Redesigning an antibody against a Pseudomonas YopX domain protein

The target, a YopX protein domain-containing protein from Pseudomonas, has this sequence: MKNQDKTIRKLATQRVASIFNTPIDTFNESSVFGRDLKATRPPGLFRKNEYDVIEGDILDVCTREKYKSIIAGKLTIYTVGDYCNHMIEYYKANPKDVVKTLKADSLDPDLG

The starting antibody Fv, with its heavy and light variable domains, is: VH: EVQLVESGGGLIQPGGSLRLSCVVSGFTYERDKMSWIRQAPGKGLEWVSVIELVFPPIYADSVKGRFTISRDSSQNTLYLQMNSLRAEDTAVYYCARNNGVFDAWGQGTLVTVSS VL: DIQMTQSPSPLSASVGDRVTITCQASQDIDIFVNWYQQKPGKAPKLLIHDASNLEAGVPSRFSGSGSGTDFTFTISSLQPEDIATYYCQQDLEYPYTFGGGTKVEIK

Predicted complex (target, then binder):
């Protein structure tokens, strides 16, 4: 449903704004992770950075079979729009995981 | 107990292509980032490329458009496809685990580009 | 791109000497520098991460310090097995870049 997709897109955009600690109006769906939304520290073992959190969000909503596809290098997230579309796609299969990942205290019951 | 083993190096003429492989064992391959780093004979280290799980690969400007990094997690293998090879690509190529630092390296495979 | 300038470029010292290698970044990189040792014919080995954190199993004679743009790597008492080339490397942003290396030799 278009209304459901719009709600998930809004929540996903809010999640990205929260991760990068920036106002939601400083970026849009064409904004590129790395170029336009930059981490404040290197990625790595010792402390997760903003890119690591985005990666975790993507992985946390996947089915087990899709997770294997990601590890095989078949998924690429470039923009904020790609992040949003991923959440919209996987809400259909894993609605509870998407709600949990986006830190939504409550979703509209119409989302399911 | 982490092991990284490169292969596929050799002698190639300028303009040629080679595909390097890196077989990974001894650790969980689920979320690790992997890089290729090269070292020309008698020279220093140069980072070449990184592959991440969900973000696009990133390349050094010197190889962008000519080299492609990829992985096959079912075979625990990292690849570097090198096209349009040049004399300046002559180096020992290392694969390395990129967990914020390069804490595990392979032994390297030599690529020589010479006519 | 962040340039890493390493000095001295070759270094000769006697066993027991205190050896100091410096690395300068072209911009502020906080503490995000790592130090590697490469012995002839071998792959590099990580010794120090984040300017000063010694890796497990690395002898205590190795140390690092610095922040911002100026970083120092020290061997407090040079041993024969420390003959190697040492590299600094920044990992704040891509492309990751290495210093030119310092080859340490025994007089």

The site includes a helical surface of the target, with Y51, D52, I54, E55, I58, L59, Y67, I70 and I71, and loop residues F33, R41 to N49, and L75 to Y78. Antibody residues are labelled heavy or light and numbered sequentially along each chain. All structures and outcomes here are computed, and none is measured. Each variant is built on the working design, the best so far, and compared with it.

What happens if heavy L53F and F55M are made together in CDR-H2? The variant ranks far lower. Heavy L53 normally lies against target E55, L59, I70 and I71, and heavy F55 against target F33, Y51 and I54. With a bulky ring at the first position and a flexible chain at the second, the complex cannot be modelled reliably. Either edit could be responsible, and neither is kept.

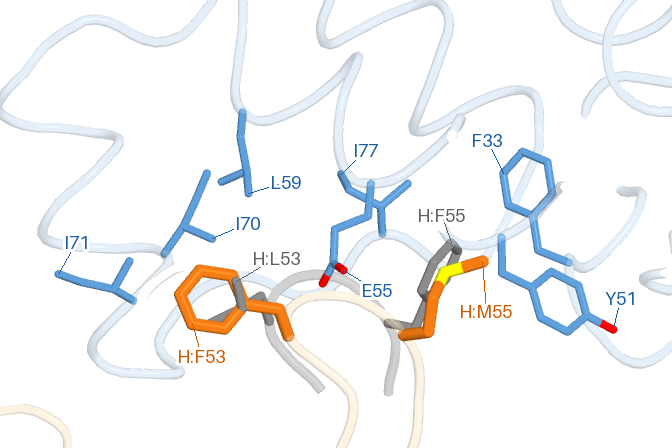
Heavy L53F and F55M near target F33, Y51, L59 and I71, with old side chains gray, new ones orange and target residues blue. Each close-up shows one of several predicted models, with close polar atoms joined by dashes; some don't hold up in repeat predictions, and the text doesn't count them.

How does heavy V54L fare in the same loop? It brings a large predicted loss. The valine touches target E55, I58 and L59, and its backbone hydrogen-bonds to that of target I77. Leucine leaves the docking uncertain, perhaps because its longer side chain pushes those backbones apart. Valine stays.

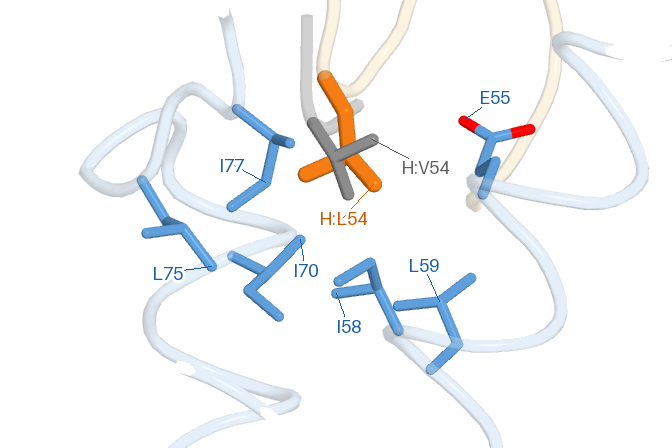
Heavy V54L with target E55, I58, L59 and I77.

And heavy L53M, on its own? This ranks lower and is dropped. No dependable arrangement replaces leucine's contacts with target L59, I70 and I71. Methionine is also hydrophobic, so the likely difference is shape: a compact, branched side chain may fill this patch better.

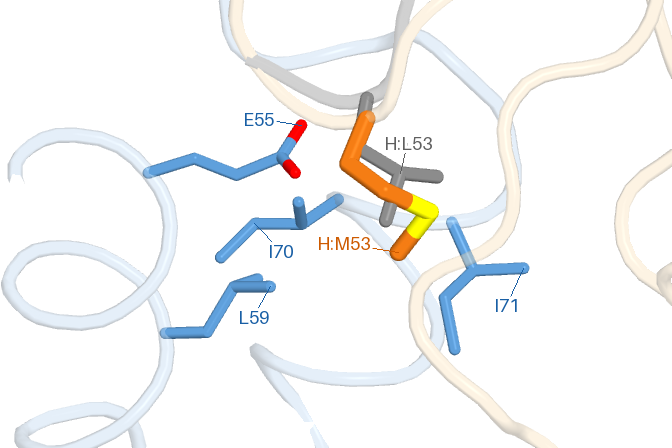
Heavy L53M with target E55, L59, I70 and I71.

What does heavy G100V do in CDR-H3? The predicted loss is large, so glycine remains. It only grazes target P43, G44 and L45, and with valine the antibody has no clear placement. Those faint contacts explain little, though branching so near the backbone could restrict the loop's shape.

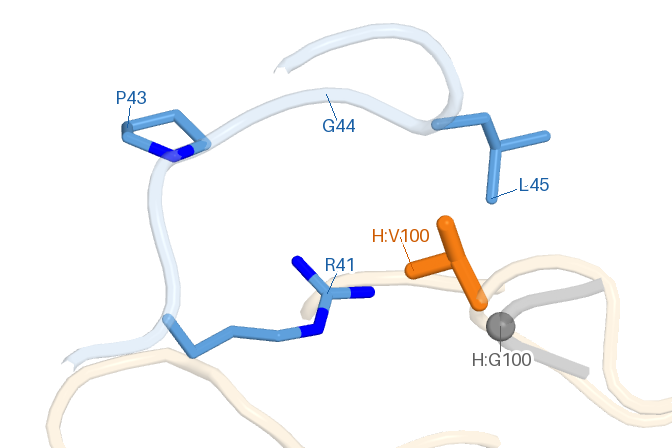
Heavy G100V with target P43, G44 and L45.

Suppose CDR-H1 receives heavy K33L? The variant falls far below the working design and is discarded. The lysine forms a salt bridge with target D52, which leucine cannot do, and the modelled complex becomes unreliable. A hydrocarbon side chain probably leaves that carboxylate without a partner.

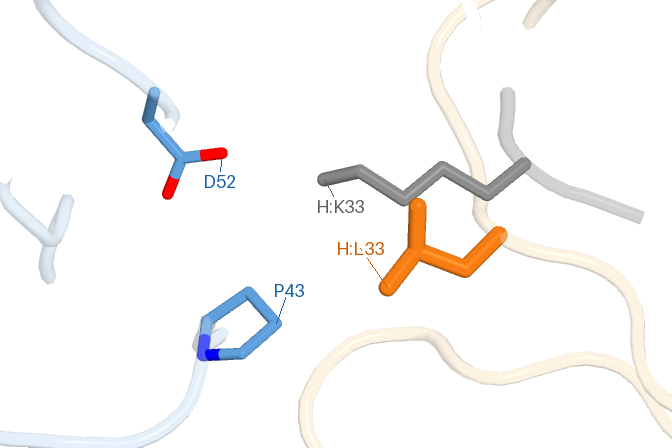
Heavy K33L with target P43 and D52.

What about light F32L, in CDR-L1? It ranks far lower, and phenylalanine is retained. The ring rests on target R41 and P42, whereas leucine yields no trustworthy structure. Flat aromatic faces pack well against arginine and proline, which may be what leucine fails to reproduce.

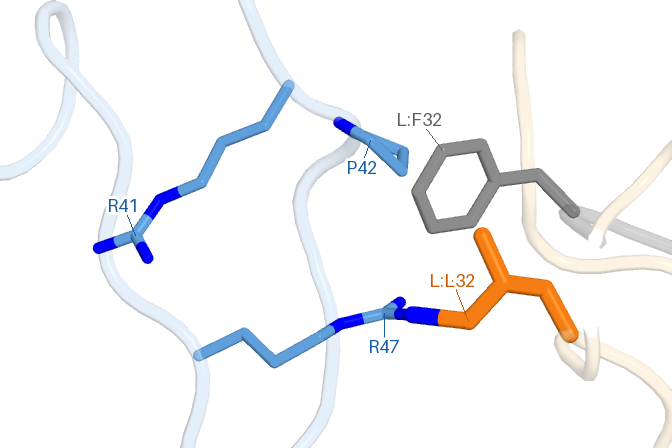
Light F32L with target R41, P42 and R47.

Back in CDR-H1, what follows from heavy K33D? A large predicted loss rules it out. Aspartate would put a negative charge where lysine pairs with target D52, and no convincing complex emerges. Together with the leucine result, this suggests that the position needs its positive charge.

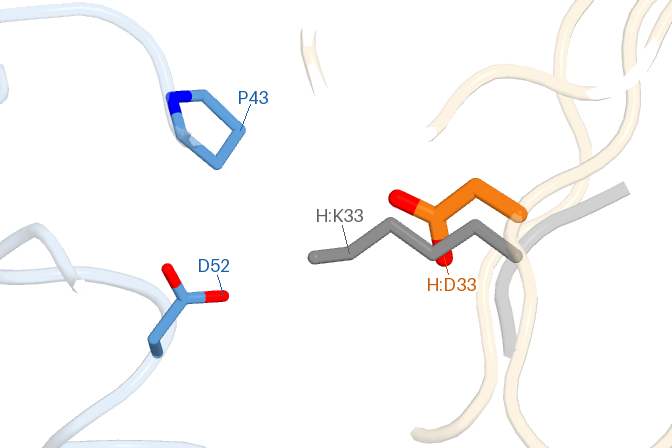
Heavy K33D with target P43 and D52.

How do heavy V101I and D103E perform together in CDR-H3? They rank higher, and both enter the working design. Heavy V101 only brushes target F46, while the longer isoleucine packs against target R47. Heavy D103 has no stable contact, while glutamate just reaches target L45. Meanwhile, heavy L53 loses target I71 and heavy N99 loses target L45. Extra reach may help, but neither edit can be credited alone.

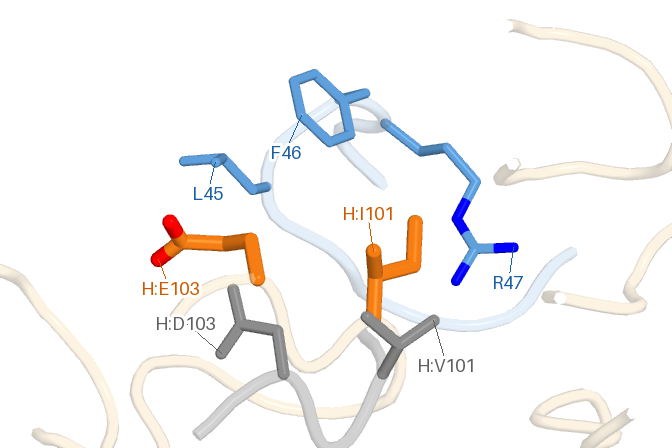
Heavy V101I and D103E with target L45, F46 and R47.

What if heavy V54G in CDR-H2 is paired with light E55W in CDR-L2? The pair ranks far lower and is left behind. Glycine removes the side chain that meets target E55, I58 and L59, and tryptophan adds bulk where light E55 has no lasting contact. The docking becomes uncertain. Lost packing and a looser heavy loop are plausible causes, but the tryptophan may contribute.

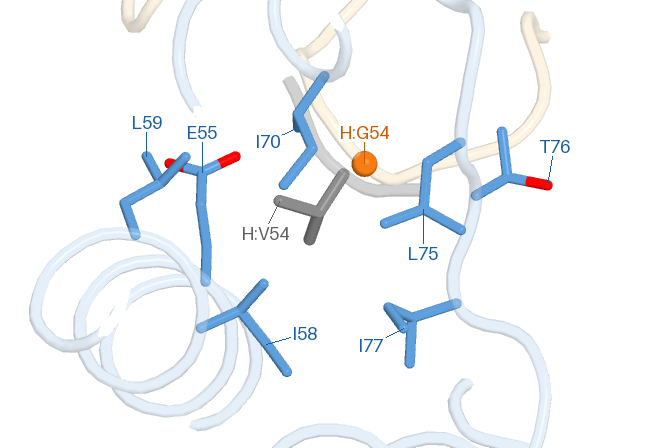
Heavy V54G, laid onto the earlier design's pose, with target I58, L59 and I77.

Next, how does heavy F55A compare? It produces a large predicted loss, so the ring stays. Alanine's methyl group cannot span target F33, Y51 and I54 as phenylalanine does, and the antibody finds no reliable position. That hydrophobic cluster appears to be an anchor.

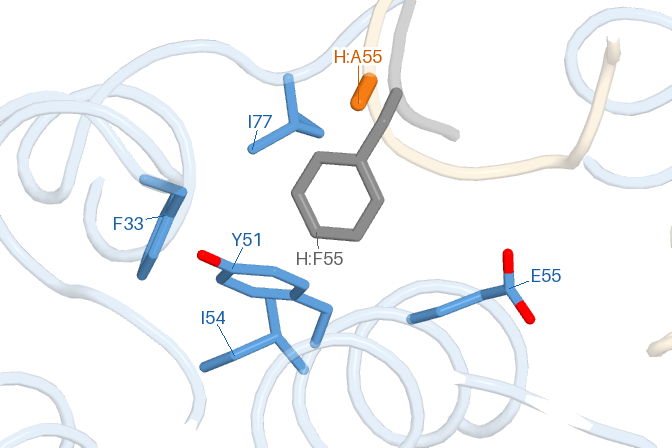
Heavy F55A, laid onto the earlier design's pose, with target F33, Y51 and I54.

What comes of heavy G100Y in CDR-H3? This is a predicted gain, and it is carried forward. Glycine by now has no consistent contact, whereas tyrosine packs against target R41. The antibody shifts: heavy L53 regains target I71, heavy V54 packs against target I77, and heavy I101 meets target L45, although light D50 loses a salt bridge to target R47. So the earlier valine result probably does not reflect size alone. Tyrosine is unbranched next to the backbone and offers arginine a flat face, though the surrounding loop also differs between these variants.

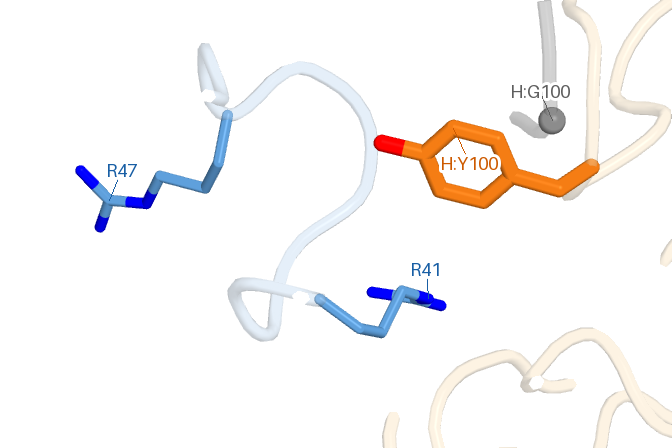
Heavy G100Y with target R41 and R47.

Now take heavy I101V with light E55Q: where does that land? It ranks higher and becomes the working design. The restored heavy V101 packs on target L45 as isoleucine does, and light Q55, now uncharged, skims that leucine as glutamate does. Heavy Y100 gains target P42, while heavy E30 stops packing on target Y67 and heavy E103 leaves target L45 and F46. These contacts do not clearly explain the gain or separate the edits.

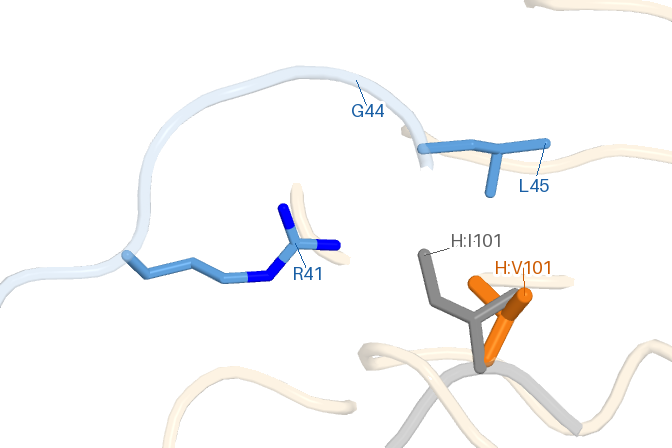
Heavy I101V with target R41, G44 and L45.

What is the effect of heavy E52R in CDR-H2? The result is a predicted gain, and arginine is adopted. The glutamate sits close to target D52, like charge against like, while arginine only lightly touches target Y51. With no new salt bridge, relief of repulsion is the likely benefit. In the framework, heavy R71 gains a hydrogen bond to the target I71 backbone, as heavy S73 loses its backbone-to-backbone bond there. Heavy Y100 also loses a hydrogen bond to target N49.

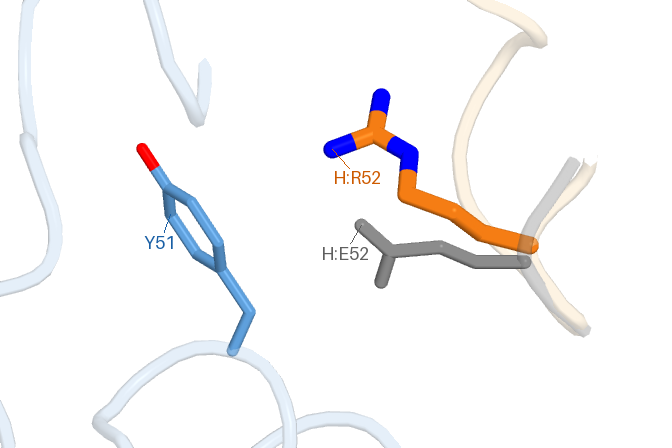
Heavy E52R with target Y51.

How about light D91V and L92F, in CDR-L3? They rank far lower, and neither is taken up. Light D91 now has a salt bridge with target R41, but valine merely grazes target P42. Light L92 skims target R41, and phenylalanine does little more at target T40 and P42. Heavy Y100 gives up target R41, P42 and its hydrogen bond to the R47 backbone, meeting target G44 instead, while light D50 pairs with target R47. Losing the aspartate may unsettle this network, though the edits are not tested separately.

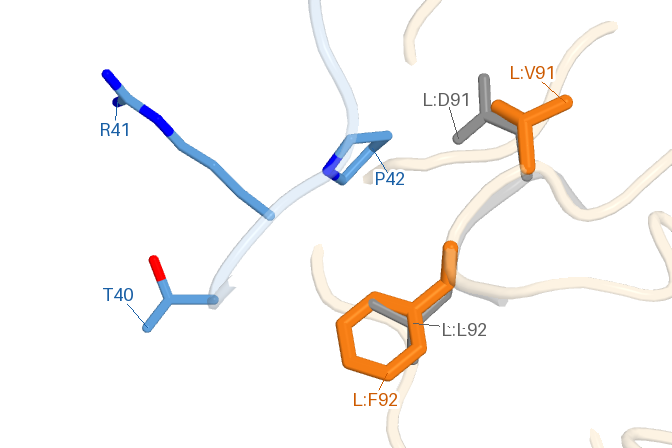
Light D91V and L92F with target T40, R41 and P42.

And heavy F55L combined with heavy Y100F? The variant ranks lower, leaving the working design unchanged. Heavy L55 keeps target F33 and Y51 but trades I54 for packing and a backbone hydrogen bond with target E55. Heavy F100 keeps target R41 and P42 and packs on R47 and N49, but lacks tyrosine's hydrogen bond to the R47 backbone. Heavy R71 loses its bond to target I71. Heavy R31 gains a salt bridge to target D60, and heavy V54 gains contacts with target E55 and I58, yet these do not compensate. The lost ring, the lost hydroxyl or both may be responsible.

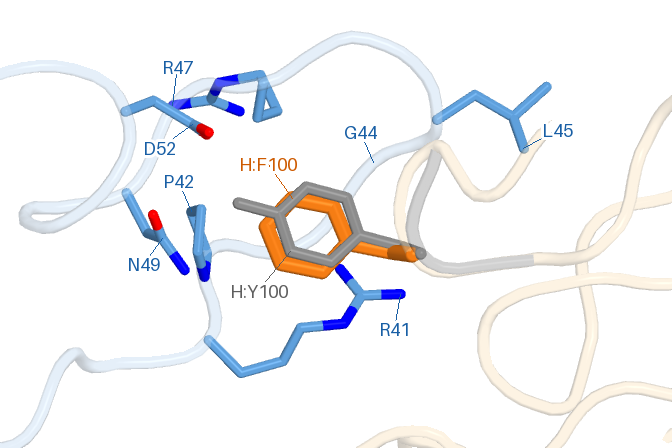
Heavy Y100F with target R41, P42, R47 and N49.

The best design overall carries heavy E52R, G100Y and D103E with light E55Q. It ranks far higher than the start and has a confidently predicted interface: VH: EVQLVESGGGLIQPGGSLRLSCVVSGFTYERDKMSWIRQAPGKGLEWVSVIRLVFPPIYADSVKGRFTISRDSSQNTLYLQMNSLRAEDTAVYYCARNNYVFEAWGQGTLVTVSS VL: DIQMTQSPSPLSASVGDRVTITCQASQDIDIFVNWYQQKPGKAPKLLIHDASNLQAGVPSRFSGSGSGTDFTFTISSLQPEDIATYYCQQDLEYPYTFGGGTKVEIK

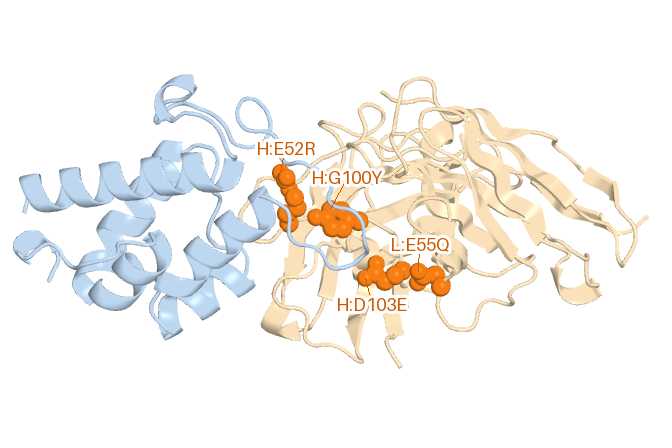
The whole final complex, with the target pale blue, the antibody pale orange and side chains that differ from the start as orange spheres.

What, then, does this target want? On its helical surface, the predictions favor closely fitted hydrophobic side chains: leucine at heavy 53, valine at heavy 54 with its backbone paired to target I77, and phenylalanine at heavy 55. Near target D52, they favor lysine at heavy 33 and arginine over glutamate at heavy 52. At target R41 and P42, they favor aromatic rings, tyrosine at heavy 100 and phenylalanine at light 32, with aspartates at light 50 and 91 pairing with the arginine. They disfavor acidic residues facing target D52, valine at heavy 100, smaller replacements for the interface rings, and reshaping heavy 53 to 55, even with other hydrophobic residues.